The target is a DUF1971 domain-containing protein from Qipengyuania mesophila. Its site is a patch of loops flanked by strands and a short helical stretch, where positively charged side chains lie among small and aromatic ones.

Target sequence: MNAARLETYRTIGPFDERTLPQGLLKEHRLKAGCWGRLDMIAGEVLLVWDDGNGAPVRLGEGDIAVIPPARPHHLEPQCAFSLSIAFQHQF

The binder is an antibody Fv that starts as: VH: QVQLVESGGGVVQPGRSLRLSCAASGFTFRNSDMHWVRQAPGKGLEWVAVMFPNDRVTDYVDSVKGRFTISRDNSKNTLYLQMNRLRAEDTAVYYCARDPDDDLEYLFSNYDYGLDVWGQGTTVTVSS VL: DIQMTQSPSSLSASVGDRVTITCRASQGIYKELGWYQQKPGKAPKRLIYAASNLQSGVPSRFSGSGSGTEFTLTISSVQPEDFVTYYCLQHYSLPFTFGGGTKVEIK

Here is the predicted structure of the unmutated complex.
């Protein structure tokens, strides 16, 4: 159970390997005050931290990842997949 | 072109209230984080508050918490700052500023965050 | 809160000089730093975003570098219009905080 109280303000997707925004495959970050929630619907991706800290996170069907503000990261698809993304603020 | 225009400044006595406005144009206002920044005479810049796109999530510098309320009216493309129980140390030029929105054009396409567009400011003087 | 220590608070230079201004963050902020120029009586104008990217319309004599805790703004050959005040801003976490400013004065 997470300790943060996050409220979704925007949802995008679902995406597959053909529709996923290309910027997600390259190092990027969320702005201050914005969390990302990645919901894996099918398949598998790696969430890779580009700050040199922490191991890649393997995400398969039904897995959820929460990405904090400002932390550089990218996704590496491992197979055909489907996922959706929510943008959240802490309240 | 992106433009921000502040208004509502003036001279008031300590303990009084003022409401500042910031009229926005040239971008999708409802999708942007909007900020207030102030600058006391002869001093540096101080961040004051942010209003996130969802109209409910805000944050403030500690010195104004409980006294200032940031709000927005997306139908009028206008940001507000309600300033209550004003003190002499609130005397400053107040700027509104935009943190670029997260629409598809900016979504994961570059690192252009931070306060990119500022208004010209409105002056608040709190004196007895 | 993140403290931004900007140095120097002022400096003197002649037209054509190379000018260097530094900001130090009290903790790592990745590249979440902007550089701003402020002319007297005017609003700040952003010169550099993401520590090193030149804002569109800003002269190429301005450049930024750094990441983590140490950041530098450089003016390679200072021009008459550059003798104004500069600020850094961290936007890694709220509250956003500015450096104390650097006034660049003509020698």
């Amino acid at each position: 159970m997470n300790a943060a109280r996050l409220e979704t303000y925007r949802t995008i997707g679902p995406f597959d390997e053909r529709t996923l925004p290309q910027g997600l495959l390259k190092e990027h970050r969320l702005k201050a005050g914005c969390w990302g929630r990645l919901d894996m619907i099918a398949g598998e991706v790696l969430l890779v931290w580009d700050d040199g800290n922490g191991a890649p996170v393997r995400l398969g069907e039904g897995d959820i990842a929460v990405i904090p503000p400002a932390r550089p990261h990218h996704l590496e698809p491992q197979c055909a997949f489907s996922l959706s993304i929510a943008f959240q603020h802490q309240f | 072109q992106v433009q921000l225009v502040e208004s509502g400044g003036g001279v008031v006595q300590p303990g009084r209230s003022l409401r500042l406005s910031c009229a926005a144009s040239g971008f999708t206002f409802r999708n942007s984080d909007m900020h207030w920044v102030r600058q006391a005479p002869g001093k540096g810049l101080e961040w004051v508050a942010v209003m996130f796109p969802n109209d409910r999530v805000t944050d403030y510098v500690d010195s104004v918490k409980g006294r200032f309320t940031i709000s927005r009216d997306n139908s009028k493309n206008t940001l507000y700052l309600q300033m209550n129980r004003l003190r002499a140390e609130d005397t400053a030029v107040y700027y509104c500023a935009r943190d670029p929105d997260d629409d598809l054009e900016y979504l994961f396409s570059n690192y252009d965050y931070g306060l990119d567009v500022w208004g010209q400011g409105t002056t608040v003087t709190v004196s007895s | 809160d993140i403290q931004m220590t900007q140095s120097p608070s002022s400096l003197s230079a002649s037209v054509g000089d190379r000018v260097t201004i530094t900001c130090r963050a009290s903790q790592g902020i990745y590249k979440e730093l902007g550089w701003y120029q402020q002319k007297p009586g005017k609003a700040p104008k952003r010169l550099i975003y993401a520590a090193s990217n030149l804002q569109s319309g800003v002269p190429s004599r301005f450049s930024g570098s750094g990441s983590g805790t140490e950041f530098t703004l450089t003016i390679s050959s200072v021009q008459p219009e550059d003798f104004v005040t500069y600020y850094c801003l961290q936007h890694y976490s709220l509250p956003f905080t500015f450096g104390g400013g650097t006034k660049v004065e003509i020698k």

Every structure and binding change here comes from a model's prediction, not from measurement. HC and LC mark the binder's heavy and light chains, each numbered sequentially, and residues without a chain label belong to the target.

At the outset, HC Asp33, HC Asp102 and LC Glu32 form salt bridges with Lys31, Arg10 and Arg29, respectively. This design is the current lead until a variant improves on it.

## Variant 1: two aspartates and a lysine

With HC aspartates 101 and 103 to serine and LC lysine 31 to proline, the variant is predicted to bind more weakly than the current lead. All three positions only graze the target, before and after. The cost may be indirect: HC Asp102 loses its backbone hydrogen bond to Arg10, and HC Phe108 leaves His28 and Phe87.

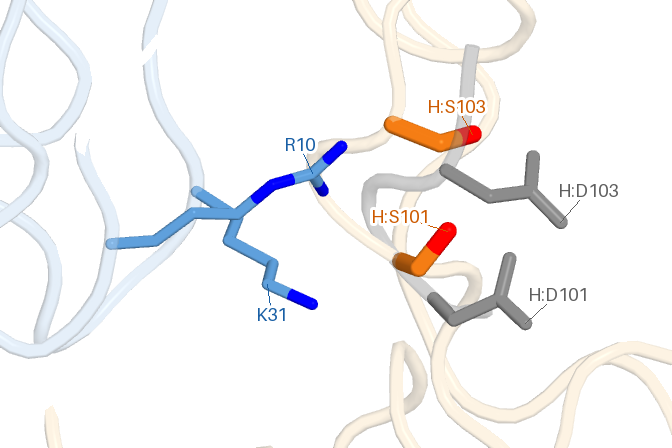
HC aspartates 101 and 103 to serine near Arg10 and Lys31, with old side chains gray, new ones orange and target residues blue. The close-ups each come from a single predicted structure, whose polar contacts are dashed; the description keeps to bonds found in a majority of the models.

## Variant 2: polar side chains

After HC aspartate 103 to glutamine, HC tyrosine 113 to glutamate and LC tyrosine 30 to histidine, predicted affinity is lower. In the lead, HC Tyr113 rests against Arg29 and Lys31, while LC Tyr30 hydrogen-bonds to Asp51 and lies along Ala70, Arg71 and Pro72. The variant cannot be placed reliably, so its contacts are unknown.

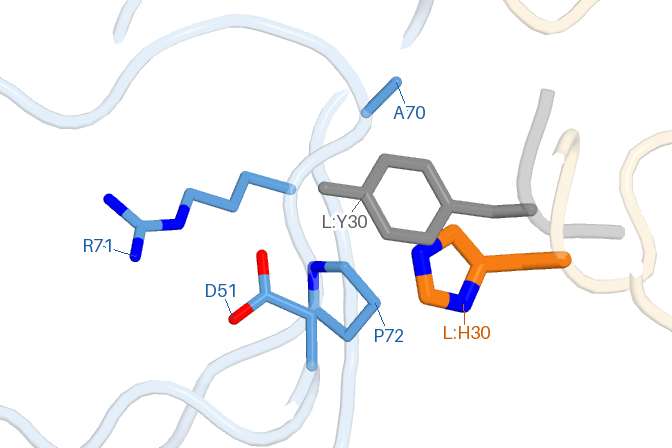
LC tyrosine 30 to histidine, with Asp51, Ala70, Arg71 and Pro72.

## Variant 3: two light-chain loops

The binder with LC tyrosine 30 to proline and LC serine 93 to leucine is predicted to underperform the current lead. Its placement is again uncertain, though proline has no hydroxyl to offer Asp51.

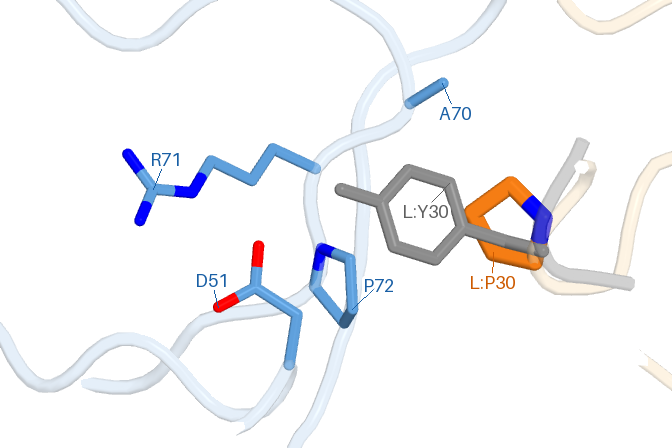
LC tyrosine 30 to proline, laid onto the earlier pose beside Asp51 and Pro72.

## Variant 4: neighbors in CDR-H3

With HC aspartate 103 to glutamate and HC leucine 104 to histidine, binding is expected to stay about level. The longer glutamate forms a salt bridge with Arg10 and reaches Ile12 and Phe87, while the histidine finds no lasting partner. HC Leu107 loses Phe87 and HC Phe108 loses Gly23, perhaps cancelling the gain. The lead is unchanged.

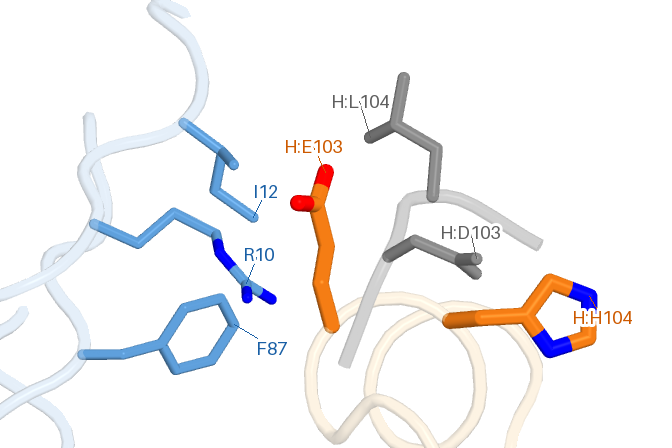
HC aspartate 103 to glutamate and leucine 104 to histidine near Arg10, Ile12 and Phe87, with the old binder laid onto the new pose.

## Variant 5: three aromatic rings

HC arginine 56 to tyrosine, LC serine 93 to tryptophan and LC leucine 94 to phenylalanine give tighter predicted binding. The two CDR-L3 positions previously made little contact. Now LC Trp93 meets Trp35 and Pro69, and LC Phe94 covers Ala32 and Gly33, whose small size plausibly lets a ring come close. HC position 56 has no stable contact either way. All three replacements carry forward.

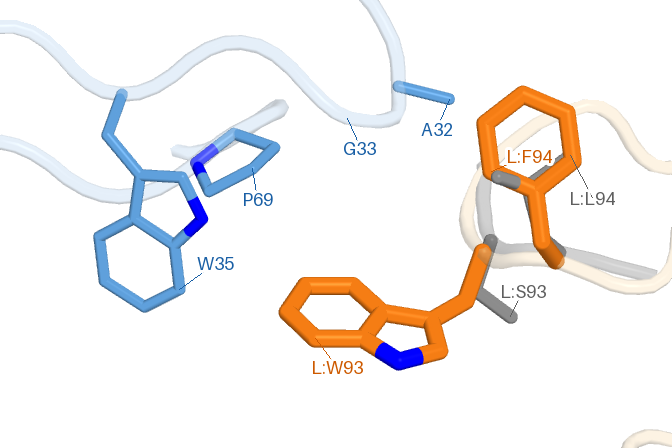
LC serine 93 to tryptophan and leucine 94 to phenylalanine, with Ala32, Gly33, Trp35 and Pro69.

## Variant 6: an acid and two hydroxyls

After HC aspartate 102 to serine and LC tyrosines 30 and 92 to phenylalanine, computed affinity is much lower. LC Phe92 still touches Ala70, but LC Phe30 gives up the Asp51 hydrogen bond and the Arg71 contact. HC Ser102 also lacks the backbone hydrogen bond to Arg10, so either site could contribute.

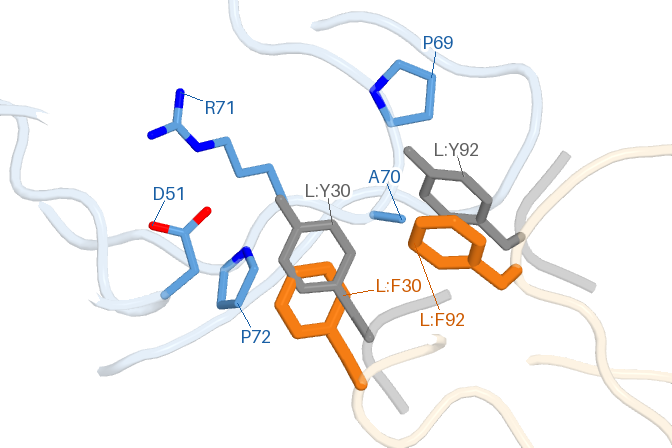
LC tyrosines 30 and 92 to phenylalanine, near Asp51, Ala70 and Arg71.

## Variant 7: glutamine and histidine

The binder with HC phenylalanine 108 to glutamine and LC tyrosine 30 to histidine is predicted to fall far behind the current lead. Glutamine only brushes Gly23, where the ring sat snugly. Histidine keeps Pro72 but loses Asp51, Ala70 and Arg71, possibly for lack of reach.

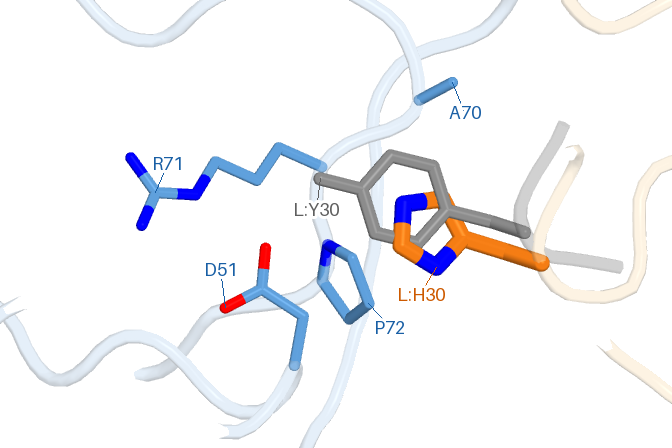
LC tyrosine 30 to histidine, beside Asp51, Ala70, Arg71 and Pro72.

## Variant 8: tryptophan and leucine

With HC leucine 107 to tryptophan and LC tyrosine 30 to leucine, binding is expected to decrease sharply. Tryptophan preserves the contact with Phe87. LC Leu30, with neither ring nor hydroxyl, retains only Ala70 and seems the likelier cause.

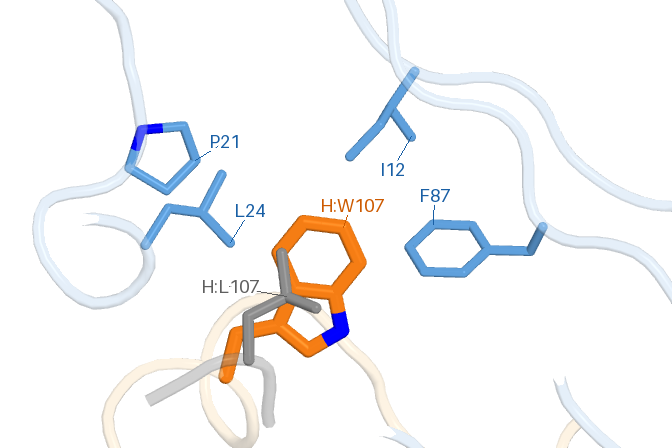
HC leucine 107 to tryptophan, with Ile12, Pro21, Leu24 and Phe87.

## Variant 9: along CDR-H3

HC aspartate 99 to leucine, proline 100 to glutamate and leucine 107 to phenylalanine give weaker modelled binding. HC position 99 stays at the fringe of Lys31, the proline's backbone hydrogen bond to that lysine disappears, and HC position 107 trades Phe87 for Ile12. The whole binder also shifts, making the effects hard to separate.

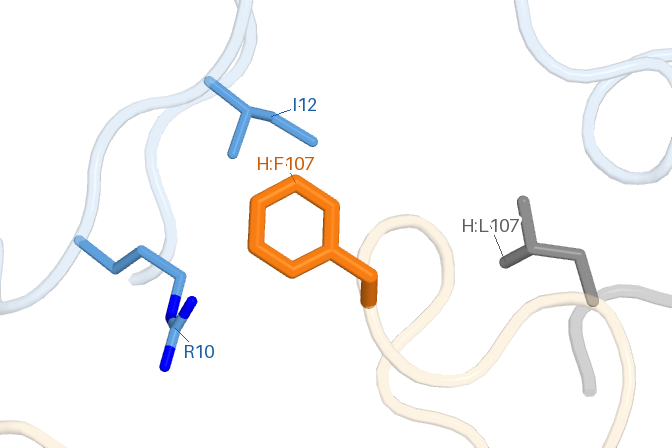
HC leucine 107 to phenylalanine near Arg10 and Ile12, with the old binder laid onto the new pose.

## Variant 10: three separate loops

After HC asparagine 31 to tyrosine, HC proline 53 to isoleucine and LC tyrosine 30 to valine, predicted affinity is far lower. HC Tyr31 skims Arg10, HC Ile53 gains Tyr9, and new salt bridges form elsewhere. These apparently cannot compensate as the short LC Val30 loses Asp51 and HC Tyr113 stops resting against Arg29.

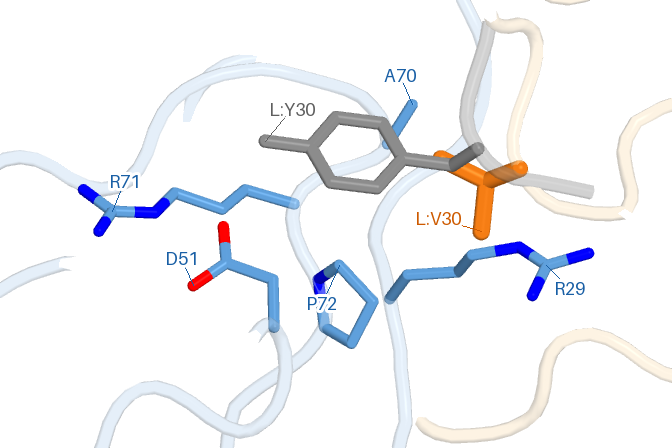
LC tyrosine 30 to valine, with Arg29, Asp51, Ala70 and Pro72.

## Variant 11: tryptophans and a threonine

The binder with HC asparagine 110 to tryptophan, HC tyrosine 113 to threonine and LC tyrosine 30 to tryptophan is predicted to trail the current lead by a wide margin. Both HC positions lose hydrogen bonds to the Arg29 backbone. HC Trp110 lies against His28 and Arg29, but HC Thr113 disengages. LC Trp30 touches Asp51 without hydrogen-bonding to it, suggesting that a ring alone is insufficient.

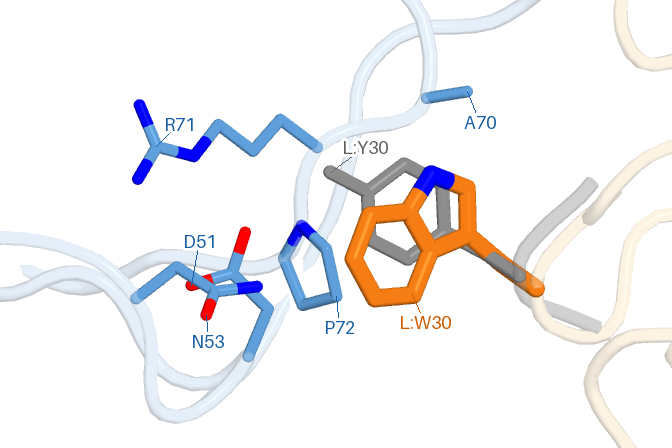
LC tyrosine 30 to tryptophan, near Asp51, Ala70, Arg71 and Pro72.

## Variant 12: two phenylalanines

With HC phenylalanine 52 to tryptophan and LC phenylalanine 94 to tyrosine, binding is expected to increase. In CDR-H2, the broader tryptophan keeps Gly33 and His89 and adds Tyr9, Lys31 and Cys34. LC Tyr94 covers Ala32 and Gly33 as before. That points toward the tryptophan, although it is not tested alone and the binder shifts position. Both replacements enter the lead.

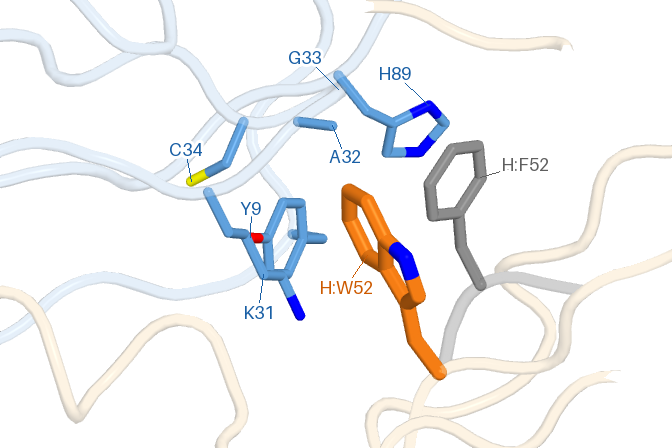
HC phenylalanine 52 to tryptophan, with Tyr9, Lys31, Gly33, Cys34 and His89.

## Variant 13: rings on both chains

HC valine 57 to tyrosine, LC alanine 50 to tyrosine and LC tyrosine 94 back to phenylalanine give tighter predicted binding. LC Tyr50 settles against Arg29, which alanine scarcely reached, and a ring suits arginine's flat, charged end. HC Tyr57 and LC Phe94 keep their predecessors' partners. Nearby, HC Tyr56 gains Tyr9 and a backbone hydrogen bond to His89, so the benefit may be shared. This becomes the current lead.

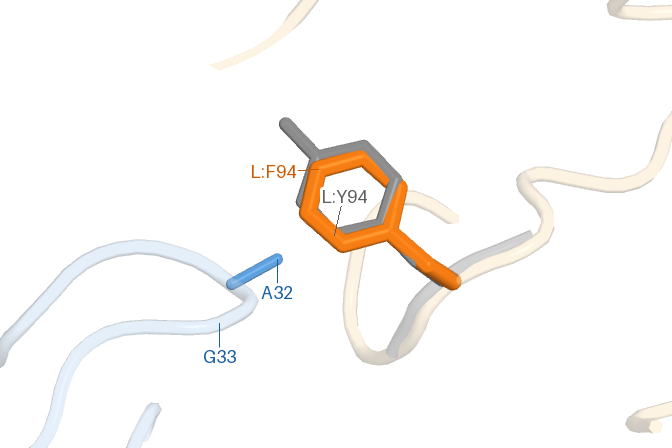
LC tyrosine 94 to phenylalanine, beside Ala32 and Gly33.

## Variant 14: two charges and an alanine

After HC tyrosine 56 to arginine, LC tyrosine 50 to alanine and LC tryptophan 93 to aspartate, computed affinity is lower. The arginine keeps Tyr9 and His89 but brings positive charge near Arg10. The smaller LC residues surrender close contact with Arg29, Trp35 and Pro69. Repulsion and lost surface may both matter.

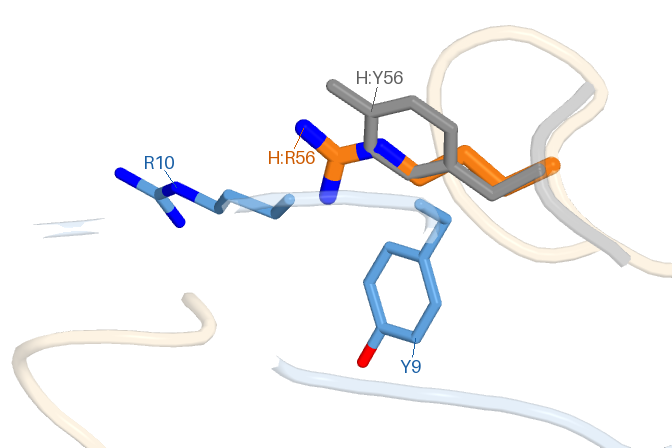
HC tyrosine 56 to arginine, with Tyr9 and Arg10.

## Variant 15: three tyrosines

The binder with HC tyrosine 56 to arginine, HC tyrosine 111 to leucine and LC tyrosine 92 to phenylalanine is predicted to underperform the current lead greatly. HC Leu111 keeps the backbone hydrogen bond to Arg29, and LC Phe92 keeps Ala70. However, HC Arg56 only grazes Tyr9 and His89, and HC Tyr113 loses Leu30 and its bond to the Arg29 backbone, which may explain the drop.

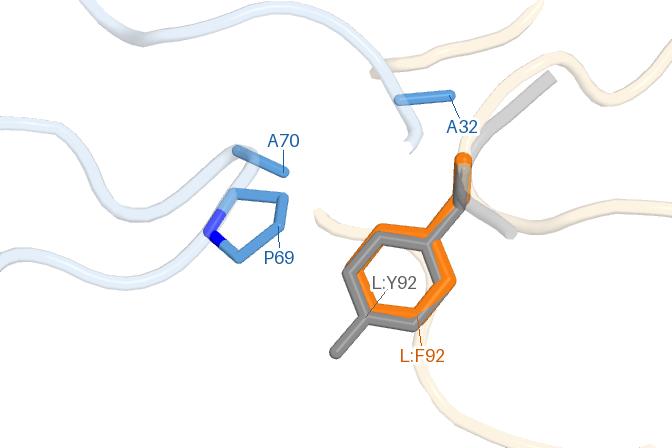
LC tyrosine 92 to phenylalanine, near Ala32, Pro69 and Ala70.

## Variant 16: nonpolar residues in CDR-H3

With HC leucine 104 to phenylalanine and HC phenylalanine 108 to isoleucine, binding is expected to stay roughly level. HC Phe104 keeps Arg10 but loses Ile12, and HC Ile108 lets go of Pro21 and Gly23. Those contacts appear dispensable here, and the lead stands.

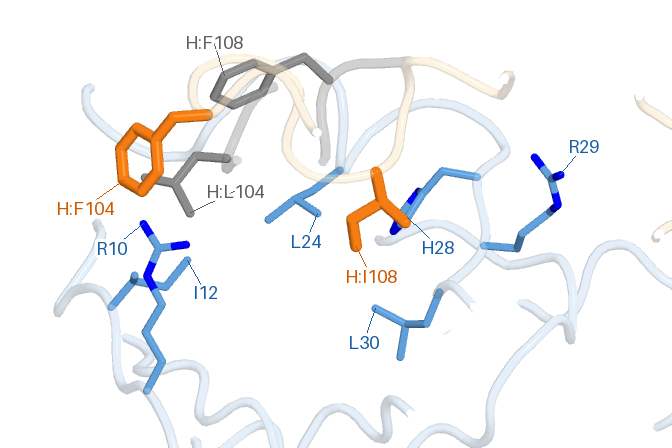
HC leucine 104 to phenylalanine and phenylalanine 108 to isoleucine near Arg10, Ile12 and Leu24, with the old binder laid onto the new pose.

## Variant 17: ring for ring

HC tyrosine 56 to phenylalanine and LC tryptophan 93 to tyrosine give weaker predicted binding. HC Phe56 preserves the Tyr9 and His89 contacts, whereas LC Tyr93 loses Trp35 and Pro69, suggesting that this spot suits tryptophan's larger ring system. HC Asp33 also sits less closely against Lys31.

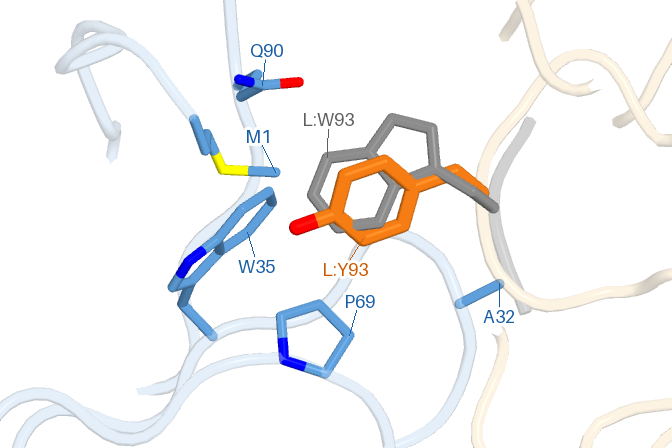
LC tryptophan 93 to tyrosine, with Ala32, Trp35 and Pro69.

## What the predictions favor

The best design is variant 13, with far better predicted binding than the start. It carries HC Trp52, Tyr56 and Tyr57, together with LC Tyr50, Trp93 and Phe94.

Final sequence: VH: QVQLVESGGGVVQPGRSLRLSCAASGFTFRNSDMHWVRQAPGKGLEWVAVMWPNDYYTDYVDSVKGRFTISRDNSKNTLYLQMNRLRAEDTAVYYCARDPDDDLEYLFSNYDYGLDVWGQGTTVTVSS VL: DIQMTQSPSSLSASVGDRVTITCRASQGIYKELGWYQQKPGKAPKRLIYYASNLQSGVPSRFSGSGSGTEFTLTISSVQPEDFVTYYCLQHYWFPFTFGGGTKVEIK

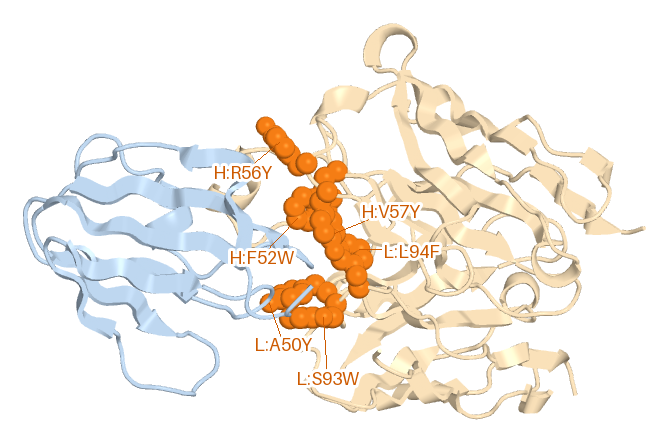
The final complex, with the target pale blue, the binder pale orange and side chains that differ from the start as orange spheres.

The predictions favor acids and rings around the target loop from Arg29 to Cys34. HC Asp33 and LC Glu32 pair with its positive charges, HC Tyr113 and LC Tyr50 lie against Arg29, and HC Trp52 and LC Phe94 cover Gly33. Beside that loop, they favor tryptophan at LC 93 for Trp35 and Pro69, and an uncharged ring at HC 56 for Tyr9. Tyrosine is preferred at LC 30, probably because it both bonds to Asp51 and lines Ala70 through Pro72. Every variant replacing it fares worse, although each includes other replacements.

HC positions 104 and 108 look more tolerant. The changes to avoid are removing tyrosine from LC 30 or HC 113, shrinking LC Trp93, and putting positive charge at HC 56 near the target's Arg10.